The target was a lipocalin-like domain-containing protein from Prevotellaceae.

Target sequence: MVCCSVNAQTATETFNFPKMTDIPTGAWTINQKLDGVSIVRKKSNLTMTFATADGKKAPEYAIDANNKGVDVQAACLLPGNTLTISTEKKNIVSVQFYYLSKSKAAIGKNYQITPEGTYPGEKAYTYIWTGKTQKFELKNLTNKAGIEIHKIVVTYEDAE

Starting minibinder sequence: GVIEFESSKQMTPDEKAFVNAVYNALMAGLRAAHAAGIVNDAEFKDYRDEIDFNISLLEVEFEG

The predicted pose of the binder on its target:
């Protein structure tokens, strides 16, 4: 029997945007702007930050429908906007996005991920980056439409 | 602003088992409909995608 692998003392951290209306302090409201908003997870030392960056409009918290009309609250990165995940104490080894559109164009032609990574398998509403970094950035390179993300799952490990 | 949490709530083993049971039941039904010819290949893939999406929303109910 396999799996005496000791390489992964990994853990996950979930950023669940539909629940942001329900947090006791600093709850998000529909249509609020997210530029300069950060979410800090103290146990993992992960900070997620939204920025307008090169965009003309700030990222937004919106309710919108998936391809079959299921309404979900999501963080929307508009053209030019960025989402950054950073840590000083860990290594980010996987970032999985759950979004509202079934488009496979999220990576490659519409979005830039820094640093470059590997993309194991695609599913209709989700996309996974794998790699190793202390600073991860997703930038919307489109000139037309936002990417609407309802959940991000980050896998991390201790640095060194 | 800055919003601080200690960590996200992770699903407990019982919650994971429940989500898994729901997924397996939905997929069993879809596979049966597909095998019976009621659902074609394109419809099967479409329903599977929607099952996956709705499972991710079900997880939201148990995650922090």

All structures and changes in binding described here were predicted by computation, and none was measured.

The first design changed phenylalanine 5 to leucine, glutamate 50 to glutamine and asparagine 54 to histidine. Binding-wise, it was predicted to be improved, and it became the template. On the binder's first strand, Leu5 kept the packing against target Met20, Ile23, Ile39 and Arg41, suggesting that this largely hydrophobic patch did not need a ring. On the second helix, Gln50 lost the hydrogen bonds to target Asn66 and Tyr125, and His54 only grazed target Lys68. The contacts did not clearly explain the gain.

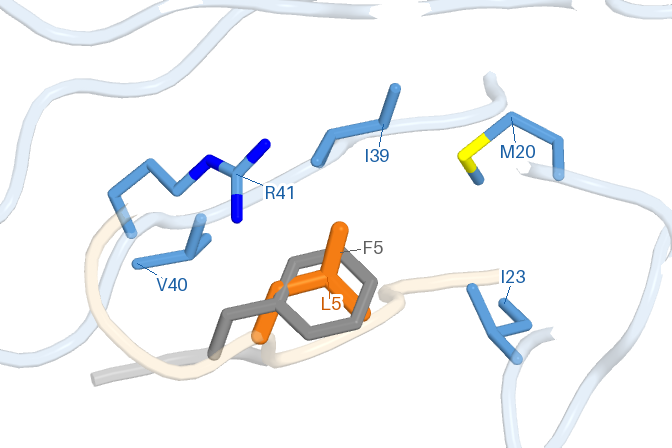
Phenylalanine 5 to leucine beside target Met20, Ile23 and Ile39, with the old side chain gray, the new one orange and target residues blue. The close-ups each come from a single predicted structure, whose polar contacts are dashed; the text goes by what most predictions agree on, which may be fewer bonds.

The next design changed glutamate 4 to lysine, glutamate 6 to glutamine and glutamate 59 to serine. The predicted consequence was greatly weakened binding, with no reliable placement on the target. In the template, Glu4 lay against target Lys42, while Glu6 and Glu59 formed salt bridges with target Lys42 and Lys151. Removing negative charge beside these lysines was a plausible cause.

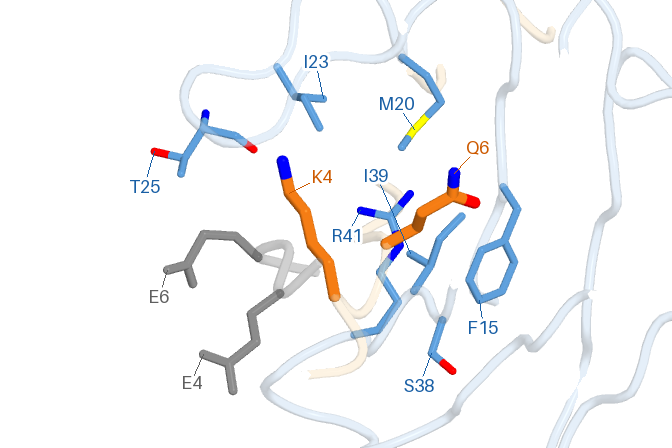
Glutamate 6 to glutamine and glutamate 4 to lysine, overlaid on the template's pose, with target Ser38, Ile39 and Arg41.

Serine 8 to lysine, glutamine 10 to threonine, leucine 57 to valine and glycine 64 to histidine came together. Relative to the template, they seemed to strongly disfavor the modeled complex, whose geometry became uncertain. The binder's small Ser8 had hydrogen-bonded to target Glu13 and the Thr14 backbone, a fit that lysine might not reproduce. Shortening Leu57 could also have cost packing against target Val72 and His150.

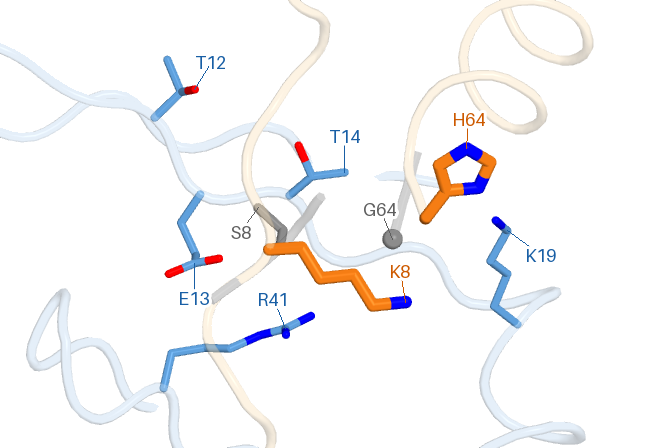
Serine 8 to lysine and glycine 64 to histidine, with target Glu13, Thr14 and Arg41.

Isoleucine 3 to valine, serine 8 to asparagine, histidine 54 to tyrosine and glutamate 63 to aspartate together appeared highly detrimental to predicted binding. No dependable pose emerged. The template's Ile3 had nestled against target Met20, Ile23 and Trp28, and its Glu63 had paired with target Lys151. Shorter side chains may have fallen short of these partners, although no substitution was isolated.

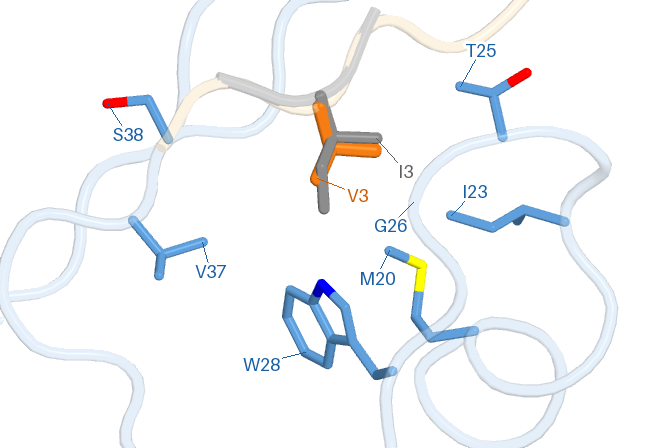
Isoleucine 3 to valine, with target Met20, Ile23 and Trp28.

What was modeled next was isoleucine 3 to threonine, phenylalanine 53 to leucine and glutamate 63 to lysine, and it appeared to impair binding severely. The binder could not be placed with confidence. Possible reasons were a polar group in the hydrophobic patch by target Trp28, the loss of a ring against target Leu100 and Tyr125, and a reversed charge facing target Lys151.

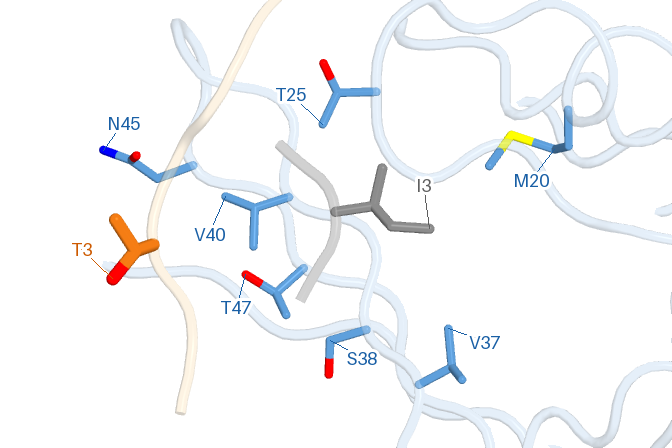
Isoleucine 3 to threonine, overlaid on the template's pose, with target Met20, Ser38 and Val40.

With leucine 5 to glutamate, aspartate 46 to glutamate, aspartate 52 to histidine and phenylalanine 53 to tryptophan, interaction with the target was expected to be heavily disfavored. Without a trustworthy pose, only the old contacts offered clues. Glu5 would have brought a charge among target Met20, Ile23 and Ile39, probably a poor setting for a carboxylate.

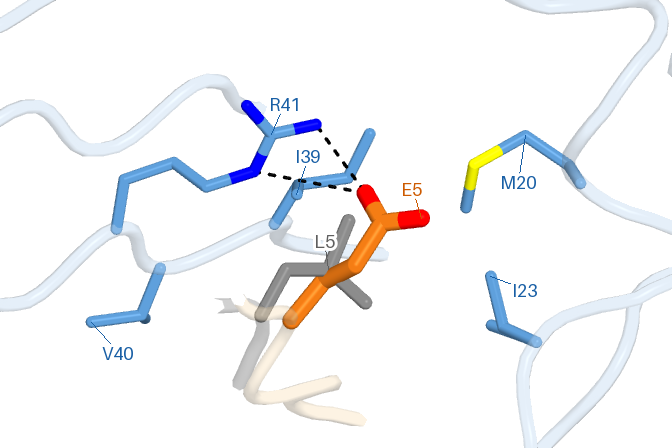
Leucine 5 to glutamate, with target Met20, Ile23 and Ile39.

Another design paired serine 7 to alanine with serine 56 to aspartate. Binding-wise, it was predicted to be greatly impaired. Ala7 packed against target Lys43 and Asp56 stayed against target Tyr98, but the binder's Asp49 lost its salt bridge to target Lys102, and Phe53 left target Tyr125. A charge beside the Tyr98 ring may have unsettled the binder's helix.

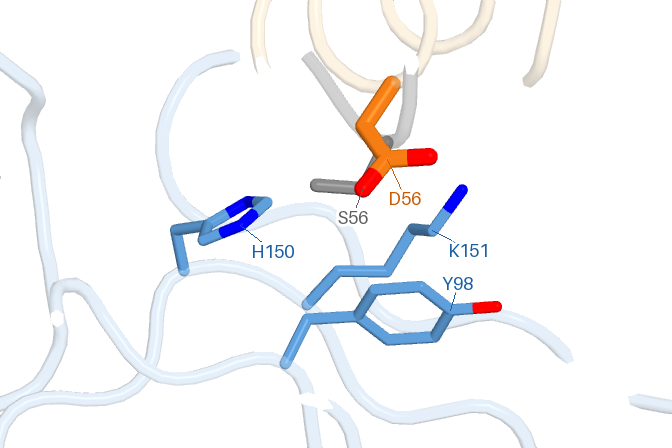
Serine 56 to aspartate, with target Tyr98, His150 and Lys151.

Leucine 5 to histidine, phenylalanine 53 to methionine, histidine 54 to phenylalanine and glutamate 59 to histidine followed. The computed consequence was much weaker binding, and the complex had no convincing arrangement. His5 was more polar than the leucine that had faced target Ile23 and Ile39, and His59 removed an acidic partner of target Lys151. Either could have contributed.

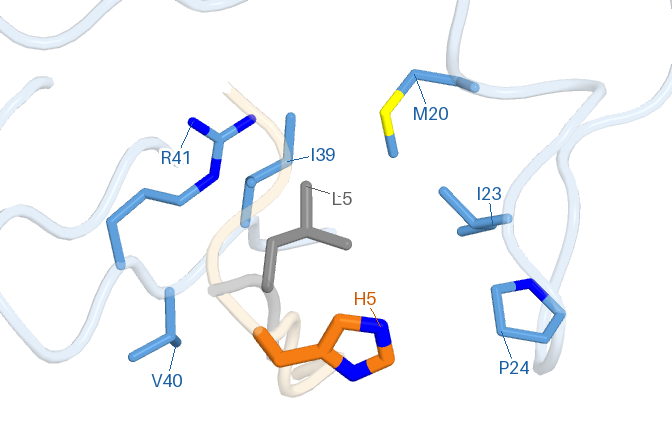
Leucine 5 to histidine, with target Met20, Ile23 and Ile39.

Relative to the template, aspartate 46 to leucine with aspartate 49 to glutamate seemed to disfavor the predicted complex. Both binder aspartates had formed salt bridges with target Lys102. Leu46 made no lasting contact, and Glu49 kept only the packing against target Ala124. Retaining the charge at position 49 was not enough here, perhaps because side-chain length also mattered.

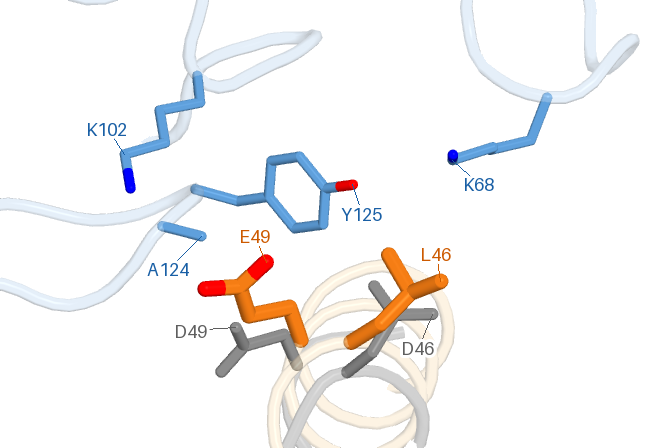
Aspartate 49 to glutamate and aspartate 46 to leucine, with target Lys102 and Ala124.

Leucine 5 to phenylalanine with glutamate 59 to aspartate appeared very detrimental to modeled binding, leaving the pose unresolved. Phe5 had fitted against target Met20, Ile23 and Ile39 in the starting design. That pointed tentatively to the binder's Asp59, which may have been too short to reach target Lys151.

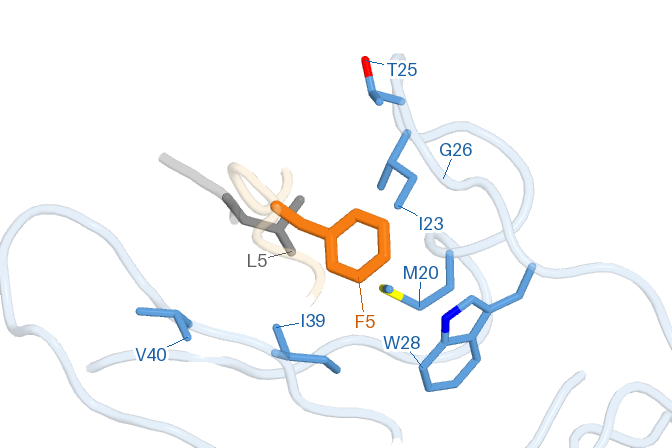
Leucine 5 to phenylalanine, overlaid on the template's pose, with target Met20, Ile23 and Ile39.

The next model combined glycine 1 to asparagine, tyrosine 23 to lysine, glutamine 50 to glutamate and serine 56 to threonine. It appeared to enhance predicted binding, and all four substitutions entered the template. The restored Glu50 again hydrogen-bonded to target Asn66 and Tyr125 and lay against target Lys68, a plausible source of the gain. Thr56 kept the contact with target Tyr98, Asn1 kept the backbone bond to target Ser38, and the binder's Lys23 had no stable partner on the target.

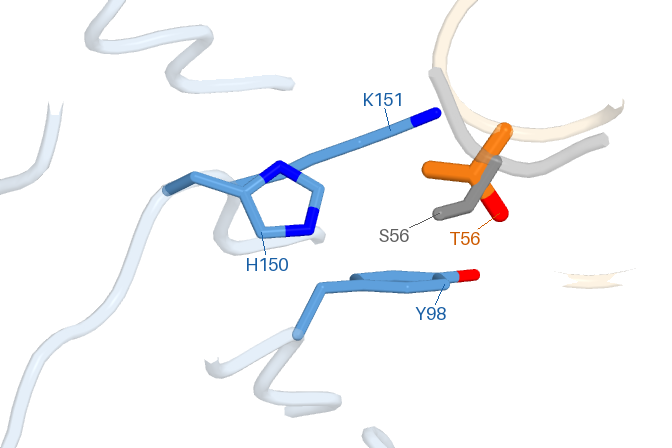
Serine 56 to threonine, with target Tyr98, His150 and Lys151.

With leucine 5 to methionine, glutamate 6 to asparagine, threonine 56 to isoleucine and valine 60 to isoleucine, interaction was predicted to be strongly disfavored. Met5 lost target Ile23, and Asn6 lost the salt bridge to target Lys42. Ile56 reached beyond target Tyr98 to Leu100 and Tyr125, while the binder's Glu50 and Asp46 parted from target Tyr125 and Lys102. The added hydrophobic contact may have displaced useful polar ones.

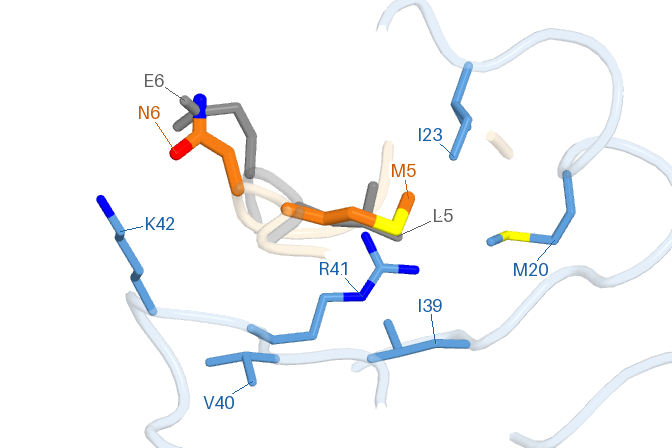
Leucine 5 to methionine and glutamate 6 to asparagine, with target Ile23, Arg41 and Lys42.

Serine 8 to glycine, aspartate 52 to serine and glutamate 61 to leucine made up another design. Its computed binding was impaired. Gly8 kept a backbone bond to target Glu13 but lost the serine's other contacts with Glu13 and Thr14, and Leu61 gave up the salt bridge to target Lys19. Binder position 52 made no consistent contact either way, so the other two were likelier causes.

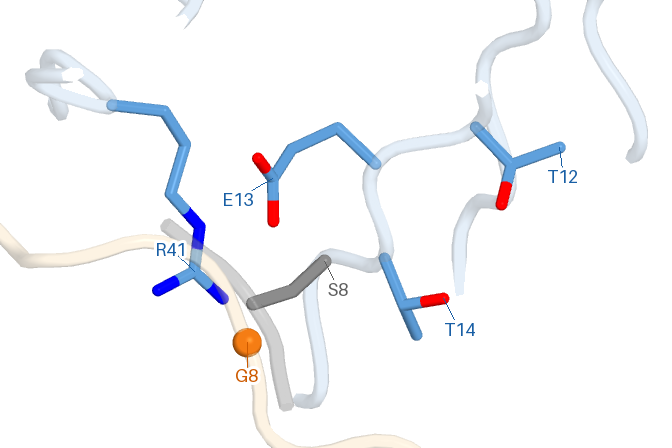
Serine 8 to glycine, with target Thr12, Glu13 and Thr14.

For glutamate 50 to glutamine, phenylalanine 53 to tyrosine and glutamate 61 to asparagine, the predicted consequence was sharply weakened binding. Gln50 again let go of target Asn66 and Tyr125, Tyr53 traded target Asn66 and Val70 for Leu100, and Asn61 only brushed target Lys19. An earlier template had tolerated Gln50, so the added hydroxyl or the lost salt bridge probably contributed.

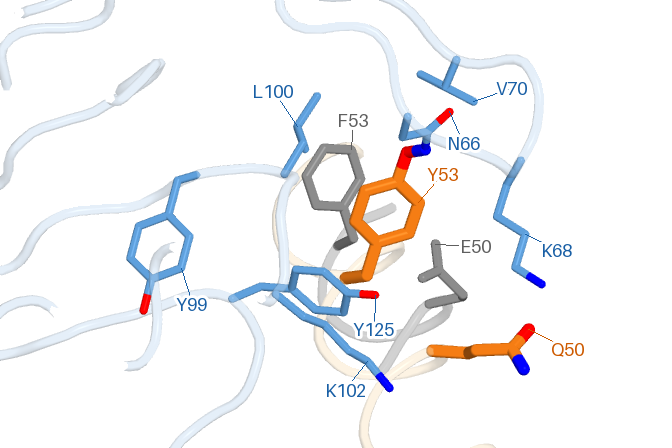
Phenylalanine 53 to tyrosine and glutamate 50 to glutamine, with target Asn66, Leu100 and Tyr125.

Lysine 23 to tyrosine, valine 39 to isoleucine, histidine 54 to lysine and threonine 56 to serine came next. Relative to the template, they seemed to disfavor complex formation in the model. Binder positions 23 and 39 still had no regular target contact, and Ser56 still met target Tyr98. Lys54 scarcely reached target Val70, where histidine had packed, offering at most a partial explanation.

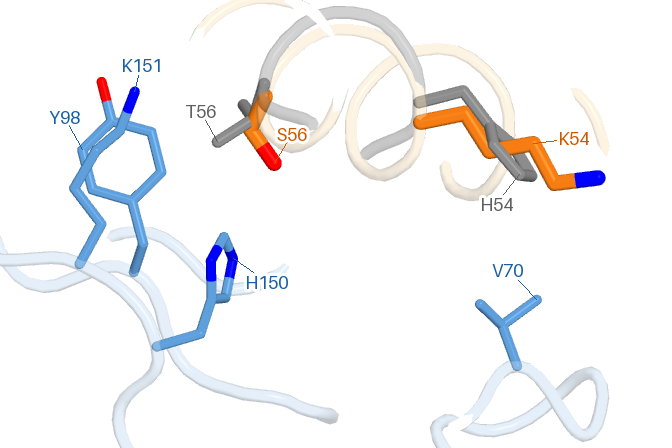
Threonine 56 to serine and histidine 54 to lysine, with target Val70 and Tyr98.

Leucine 5 to tyrosine with threonine 56 to glycine appeared highly detrimental to computed binding. Tyr5 kept the leucine's contacts and added a hydrogen bond to target Arg41, whereas Gly56 lost the packing against target Tyr98. Glycine also tends to destabilize helices, making it the likelier cause, though a cost from the bulkier Tyr5 could not be excluded.

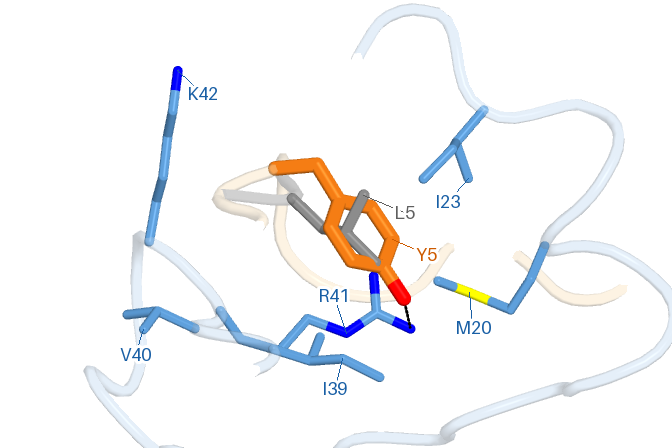
Leucine 5 to tyrosine, with target Met20, Ile39 and Arg41.

What was modeled in the following design was serine 7 to threonine with aspartate 46 to phenylalanine, and it appeared to impair binding. Thr7, like the serine, only skimmed the target. Phe46 gave up salt bridges to target Lys68 and Lys102 and found no steady packing in return. As with leucine earlier, a hydrophobic residue seemed ill suited to these lysines.

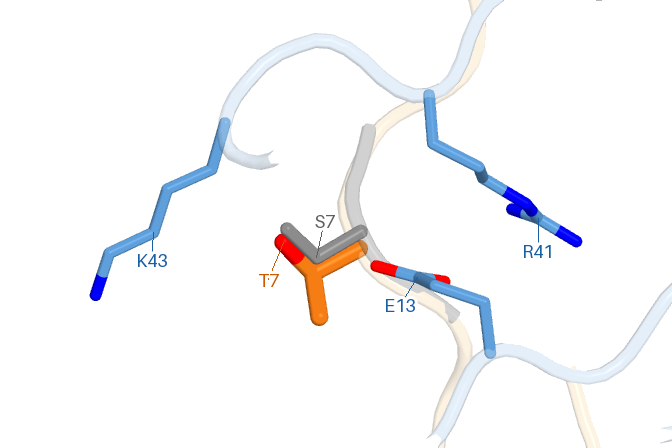
Serine 7 to threonine, with target Glu13, Arg41 and Lys43.

With glutamate 6 to aspartate and valine 60 to alanine, interaction with the target was expected to be favored, and both substitutions joined the template. Asp6 preserved the salt bridge to target Lys42 and the backbone bond to target Arg41. Ala60 stayed against target Asn16 but no longer packed against Lys19. A shorter acid might have been easier to hold in place, but the contacts did not explain the improvement.

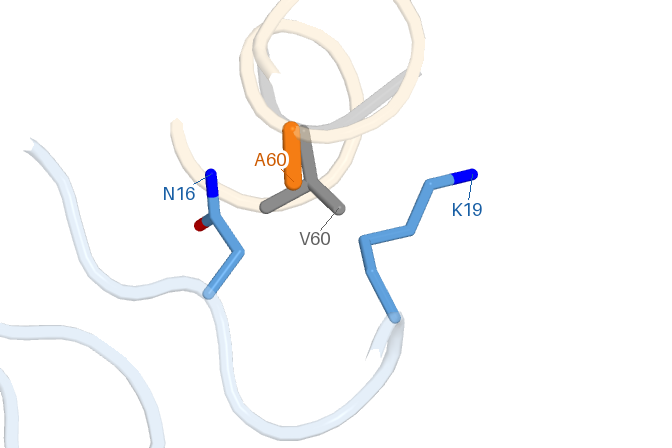
Valine 60 to alanine, with target Asn16 and Lys19.

A further design changed glutamate 4 to methionine, serine 7 to asparagine and phenylalanine 53 to methionine. Binding-wise, it was predicted to be severely impaired. Met4 added packing against target Val40, and Asn7 against target Glu13 and Lys43. Met53, however, kept only target Leu100 and Tyr125, losing Asn66, Val72 and His150. The flexible chain probably could not cover the surface that the ring had spanned.

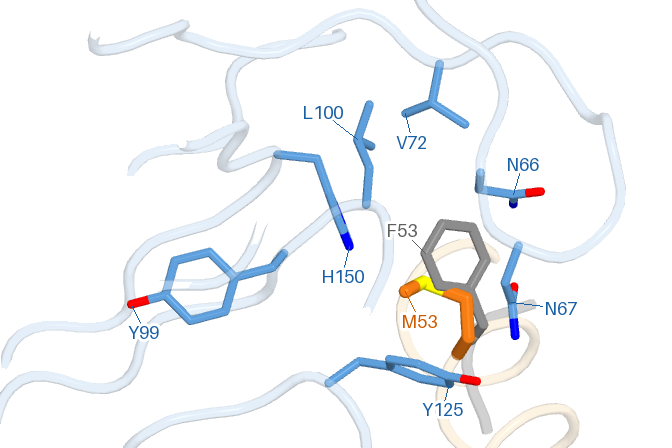
Phenylalanine 53 to methionine, with target Asn66, Val72, Leu100, Tyr125 and His150.

The best design overall was the one that introduced Asp6 and Ala60. It also carried Asn1, Leu5, Lys23, His54 and Thr56, with position 50 back at its original glutamate. It was predicted to bind far better than the starting design, and its interface was modeled with confidence.

Final sequence: NVIELDSSKQMTPDEKAFVNAVKNALMAGLRAAHAAGIVNDAEFKDYRDEIDFHITLLEAEFEG

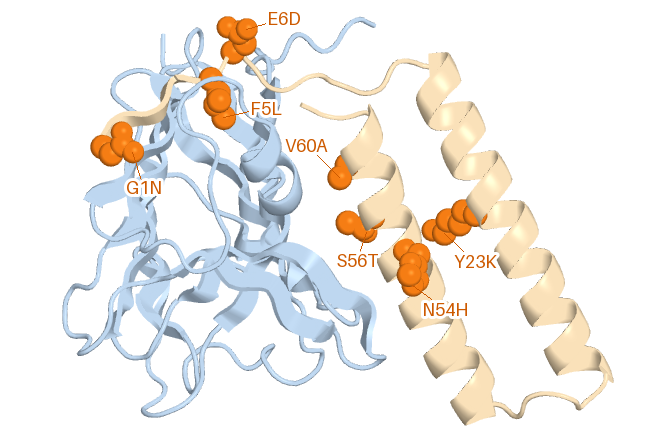
The whole final complex, with the target pale blue, the binder pale orange and side chains that differ from the start as orange spheres.

The predictions favored a binder whose first strand paired with the backbone of target Ser38, Val40 and Lys42 and set branched hydrophobic side chains, Ile3 and Leu5, against target Ile23, Trp28 and Ile39. In the following loop, they favored a small hydrogen-bonding Ser8 beside target Glu13 and Thr14. On the second helix, the preferred residues were an aromatic Phe53 among target Val72, Leu100 and Tyr125, Glu50 bonded to target Asn66 and Tyr125, and Leu57 against target Val72. Compact, neutral Thr56 and Ala60 suited target Tyr98 and Asn16.

Around these contacts, the predictions favored binder acids facing target lysines: Asp6 at Lys42, Asp46 and Asp49 at Lys102, Glu61 at Lys19, and Glu59 and Glu63 at Lys151. Designs fared worse when they removed these charges, shortened Ile3, put glutamate or histidine at position 5, replaced Ser8 or Phe53, or placed aspartate, isoleucine or glycine at position 56. Because every design combined substitutions, each of these preferences remained an inference.